# Pairing a nanobody loop with a HicB antitoxin strand

An exposed β-strand poses a problem of recognition: its backbone offers hydrogen bonds to almost any extended chain, so a binder must distinguish itself through side chains. The target, a Bacteroidota HicB family antitoxin of a type II toxin-antitoxin system, presents such a strand beside a helix bearing both charged and nonpolar groups.

Target sequence: MNTIKIKIEKTKDQYTAYAENVEGIYGGGDTVEKVKESILNAIILYKRYNKNSLPDILKDNYALKYVLET

Starting nanobody (VHH): QVQLQESGGGLVQPGGSLRLSCAASGDNVIFSNMGWYRQAPGHQRELVAVKSSGGNERYTESVKGRFTISRDNARKMVYLQMNSLKPEDTAVYYCNAEESWFSRGILESIDYWGQGTQVTVSS

Numbering is sequential along each chain, without antibody conventions. Every structure and binding effect here is a computational prediction, and none is measured.

The binder's CDR3 loop pairs with the target's strand from L64 to T70, while its framework rests against target L40, N41 and I44. Each variant carries swaps in the binder and is compared with the template, the best design so far.

## CDR3 along the target strand

The first variant combines L107->T and I110->K. Binder L107 pairs backbones with target L68 and packs against it, while I110 lies against target K65. The combination is predicted to weaken binding greatly, and no reliable pose emerges. Both swaps remove nonpolar surface, but their effects cannot be separated.

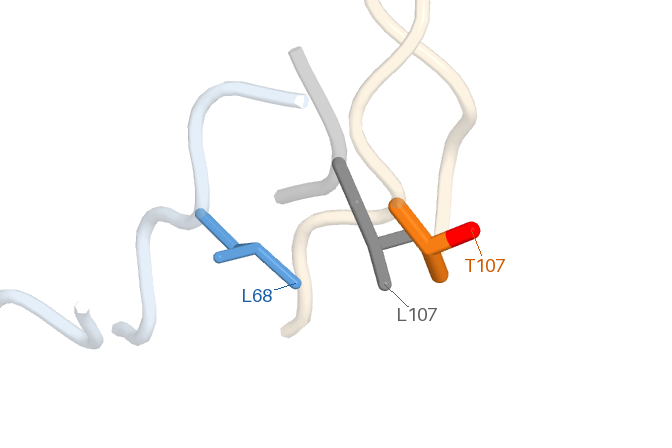
L107->T near target L68, overlaid on the template's pose, with old side chains gray, new ones orange and target residues blue. Throughout, dashed lines are the polar contacts of just the one model drawn; the discussion ignores those that don't recur across predictions.

I110->R changes only the residue resting on target K65. Predicted binding weakens sharply, again without a trustworthy pose. Isoleucine probably suits both the strand conformation and lysine's hydrocarbon stem, whereas arginine brings a like charge.

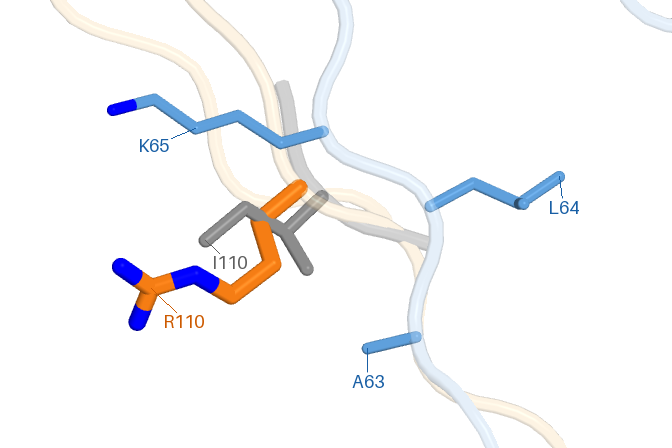
I110->R beside target A63, L64 and K65.

N28->S, L107->R and E108->V come together. N28, in CDR1, has no lasting target contact; L107 lies on target L68; E108 forms a salt bridge with target K65 and touches V67. The variant is predicted to weaken binding severely. Its placement is uncertain, and no single swap can be blamed.

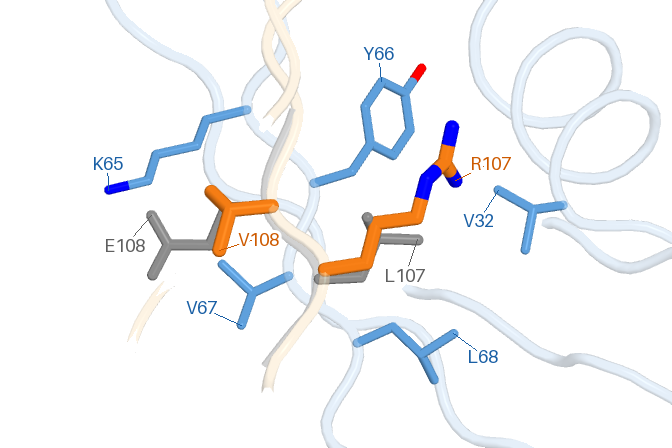
L107->R and E108->V, overlaid on the template's pose, near target K65, V67 and L68.

E108->T, I110->N and Y112->W alter both neighbours of target K65 and the tyrosine covering target M1 and A63. Predicted binding is much weaker. T108 packs against K65 without a salt bridge, N110 only grazes L64 and K65, and W112 keeps A63 but loses M1. Thinner packing may contribute.

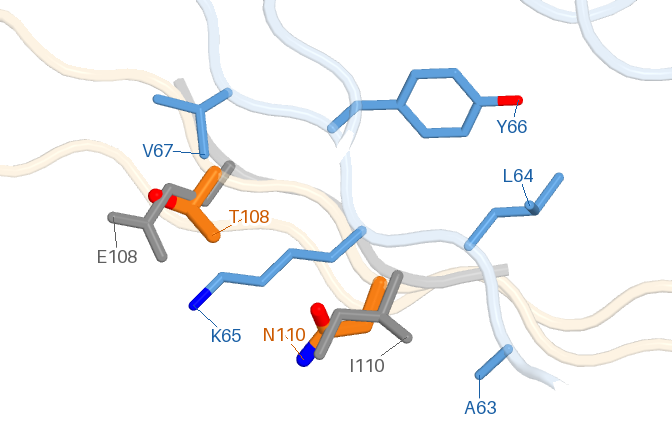
E108->T and I110->N along target A63 to V67.

## The helix side and the strand's end

Binder S109 hydrogen-bonds to target K36 in the helix and pairs backbones with target Y66. S109->L is predicted to strengthen binding and enters the template. Leucine gives up the K36 bond, keeps the pairing and packs against Y66, suggesting that nonpolar contact is worth more here than the hydroxyl.

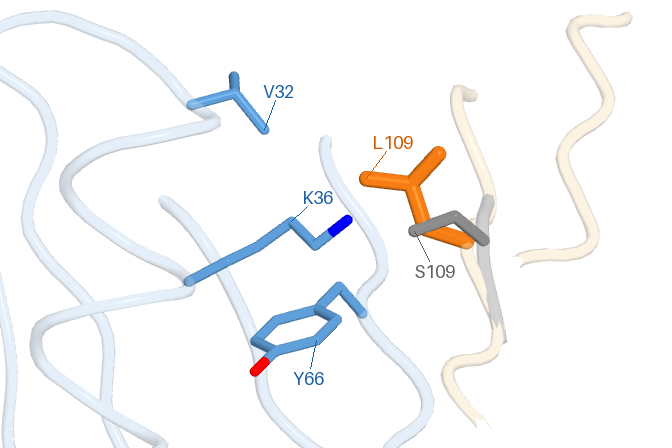
S109->L among target V32, K36 and Y66.

F102->Q and E108->V replace a ring that brushes target T70 and the glutamate bridged to target K65. Together they are predicted to strengthen binding, and both are carried forward. Q102 hydrogen-bonds to T70 and V108 packs against K65, although binder L107 loses its packing on target L68. The salt bridge appears dispensable, but neither swap can claim the gain alone.

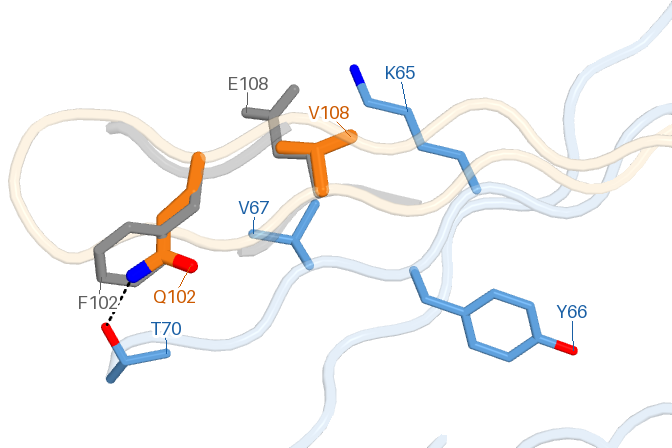
F102->Q and E108->V with target K65, V67 and T70.

L107->I reshapes a residue now held to target L68 only through its backbone. Predicted binding is essentially unchanged, so the template keeps leucine. Isoleucine preserves the pairing and touches target T70, apparently an equivalent fit.

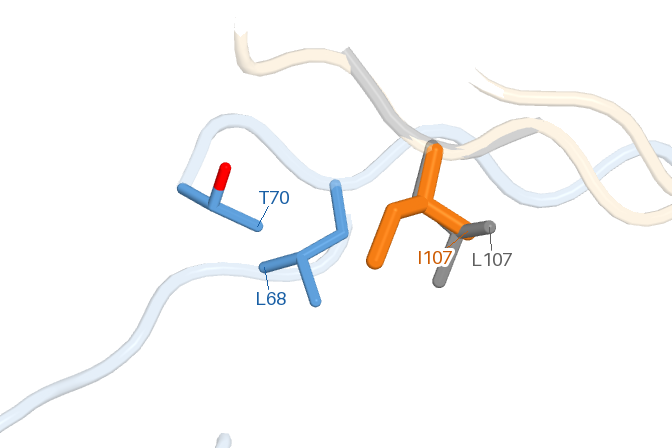
L107->I beside target L68 and T70.

## The lysines and the loop's flank

I106->V, I110->E and D111->Y are combined. I106 skims target V67 to T70, I110 rests on target K65, and D111 forms a salt bridge with target K36 while pairing backbones with L64. A large weakening of binding is predicted, with no dependable pose. Tyrosine cannot keep the salt bridge, though any of the swaps may contribute.

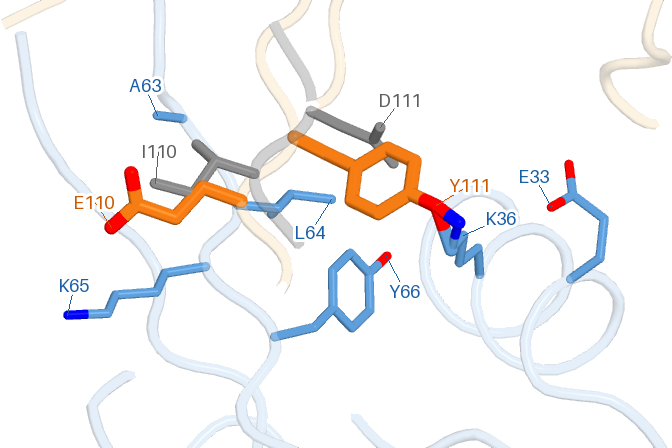
I110->E and D111->Y near target K36, L64 and K65.

I110->E alone puts an acid in place of the isoleucine against target K65. This too is predicted to weaken binding greatly. Glutamate packs against the lysine without forming a salt bridge, and binder Q115 loses its hydrogen bond to target N61. Since both charges fare poorly, this position probably needs a nonpolar, strand-favoring side chain.

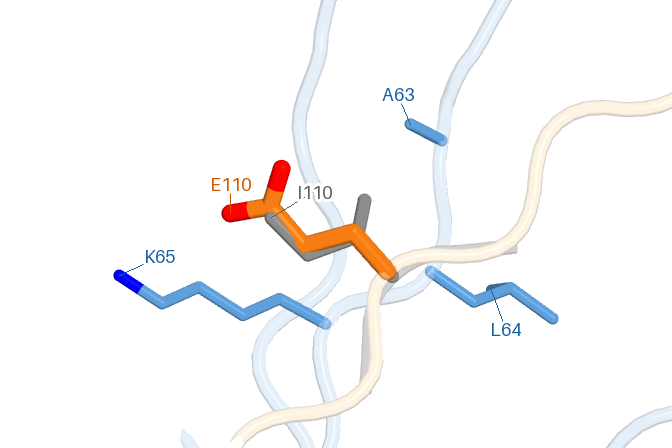
I110->E beside target A63, L64 and K65.

L107->F places a ring on the residue paired with target L68. The swap is predicted to weaken binding. The pairing survives and binder L109 gains contact with target K36, so the contacts do not explain the loss.

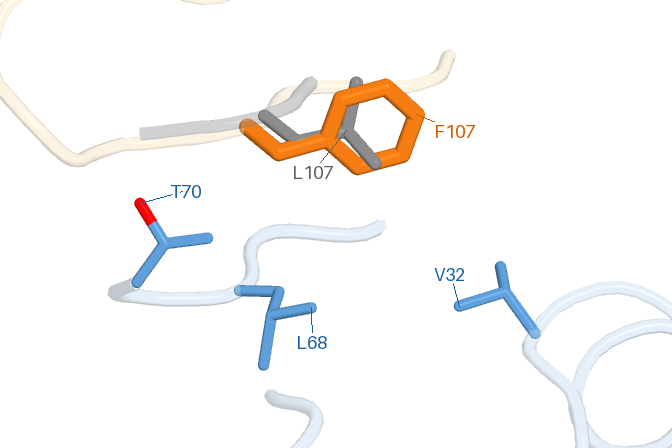
L107->F near target V32, L68 and T70.

G105->R adds a side chain where the binder's backbone hydrogen-bonds to target T70. Predicted binding stays about level, and glycine remains. The same bonds persist, and arginine's side chain finds no partner, which probably explains the indifference.

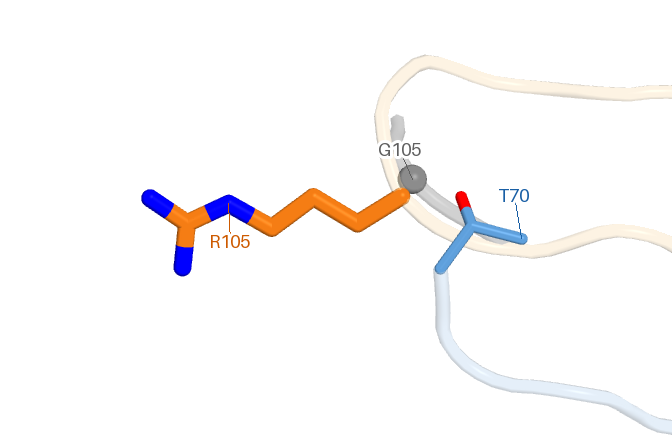
G105->R beside target T70.

E98->L, V108->A and D111->F replace both acids bridged to target K36 and trim the valine on target K65. The variant is predicted to weaken binding heavily and has no settled pose. Leaving K36 without countercharges is a plausible cause, though untested by itself.

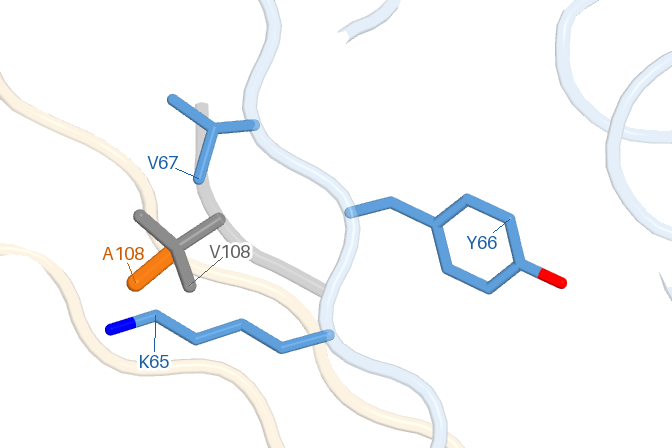
V108->A, overlaid on the template's pose, near target K65, Y66 and V67.

## Between helix and strand

L107->Q, V108->E and L109->S make polar the residues meeting target L68, K65 and Y66, respectively, restoring the starting residues at 108 and 109. Predicted binding weakens. The pose changes: Q107 moves to target A63 and L64, E108 touches L40 and L64 and hydrogen-bonds to Y66, and S109 pairs with L64 and Y66. Nonpolar side chains may help hold the strands in register.

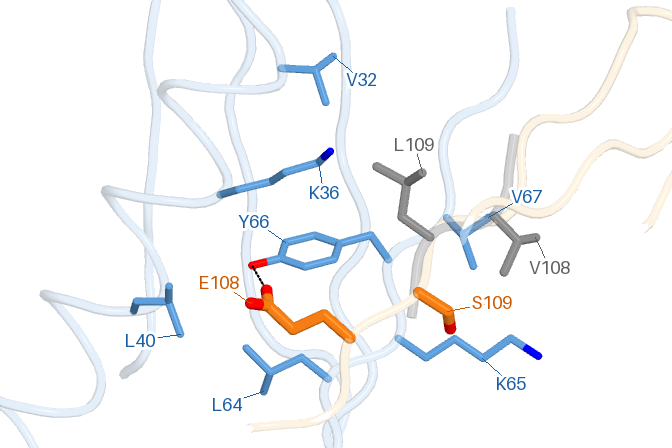
V108->E and L109->S near target L40, L64, K65 and Y66.

L109->A shortens the side chain packed against target Y66. The predicted weakening is large, and the pose becomes unreliable. Alanine offers neither leucine's bulk nor serine's hydrogen bond, which may leave this space unsupported.

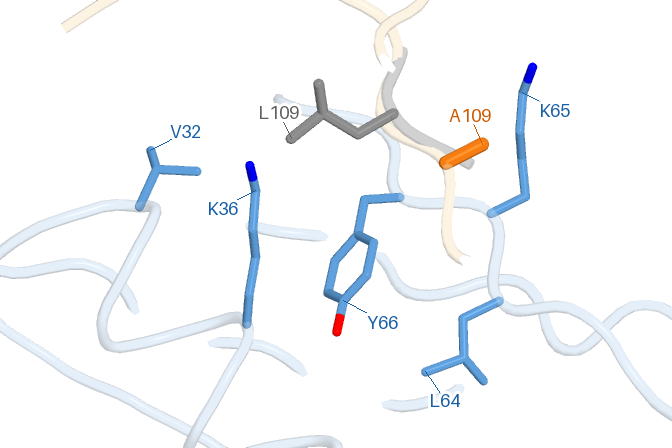
L109->A among target V32, K36 and Y66.

Q102->T, L107->F and V108->L change the partners of target T70, L68 and K65, respectively. Binding is predicted to weaken markedly. F107 packs on L68, L108 on K65 and L109 on target K36, but T102 loses steady contact and binder Q115 releases target N61. The lost hydrogen bonds may add to phenylalanine's cost.

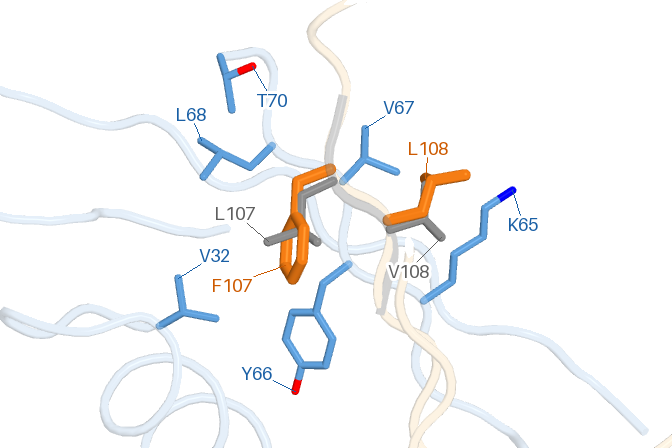
L107->F and V108->L along target K65 to T70.

Q102->N, L107->V and D111->T shorten the residues meeting target T70 and L68 and neutralize an acid bridged to target K36. Predicted binding is far weaker. V107 and T111 retain their backbone pairing, but the T70 hydrogen bond and D111's salt bridge disappear. Pairing alone seems insufficient.

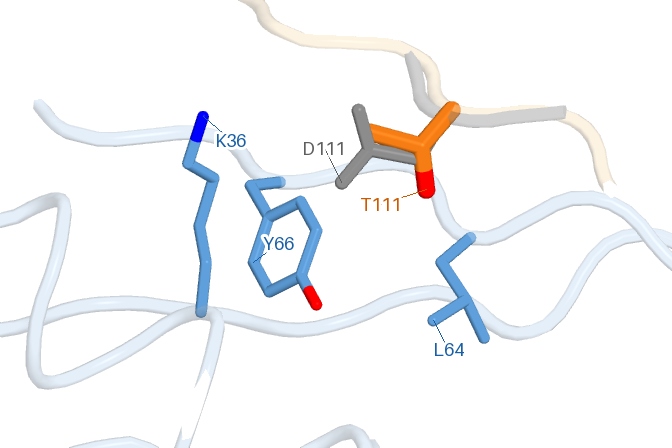
D111->T near target K36, L64 and Y66.

G54->D, L109->W and I110->V alter a CDR2 glycine without steady target contact and the residues packed on target Y66 and K65. The variant is predicted to strengthen binding and becomes the template. W109 keeps its backbone pairing and spans target V32, K36, Y66 and L68. V110 still rests on K65, D54 finds no lasting partner, and binder L107 packs on target L68 and T70. Tryptophan bridging helix and strand is the likeliest reason, although no variant isolates it.

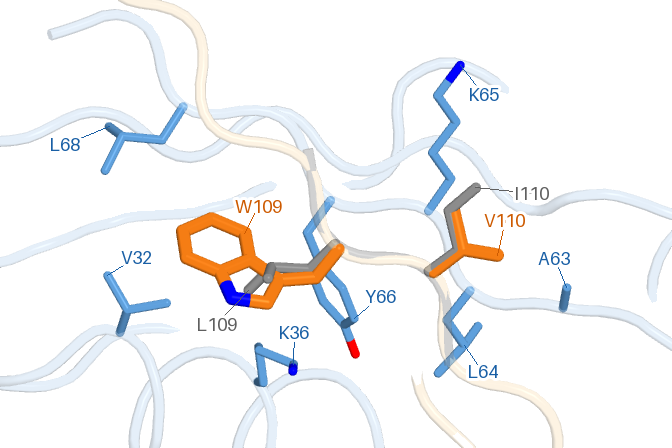
L109->W and I110->V among target V32, K36, K65, Y66 and L68.

## The whole interface

The best design carries G54->D, F102->Q, E108->V, S109->W and I110->V. It is predicted to bind far more strongly than the start, through a confidently modelled interface.

Final sequence: QVQLQESGGGLVQPGGSLRLSCAASGDNVIFSNMGWYRQAPGHQRELVAVKSSDGNERYTESVKGRFTISRDNARKMVYLQMNSLKPEDTAVYYCNAEESWQSRGILVWVDYWGQGTQVTVSS

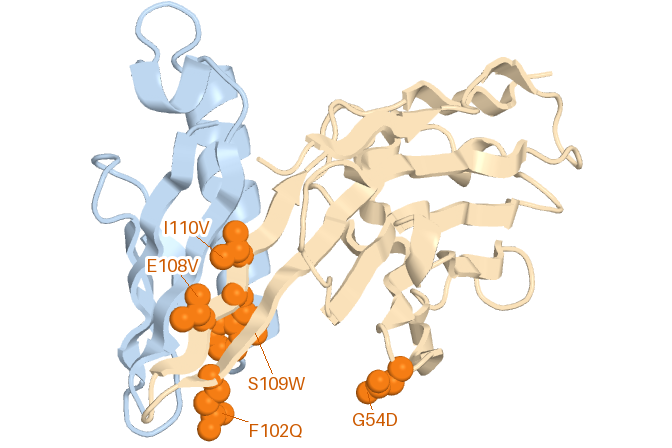
The final complex, with the target pale blue, the binder pale orange and side chains that differ from the start as orange spheres.

The predictions favor a CDR3 whose residues 105, 107, 109 and 111 pair backbones with target T70, L68, Y66 and L64. Position 109 wants a large nonpolar side chain between helix and strand. Position 107 suits leucine or isoleucine, and position 105 tolerates glycine or arginine. Target K65 is best met through its hydrocarbon stem, with valine at 108 and isoleucine or valine at 110.

Target K36 instead pairs with acids, binder E98 and D111, whose removal is tested only alongside other swaps. Binder R58 also bridges to target E33, while Y112 and W113 cover target M1, A63 and L40. Glutamine at 102 accompanies a predicted gain, but its T70 bond does not persist in the final model. The predictions argue against charge at 110, alanine at 109, phenylalanine at 107 and, less directly, removing the acids around target K36.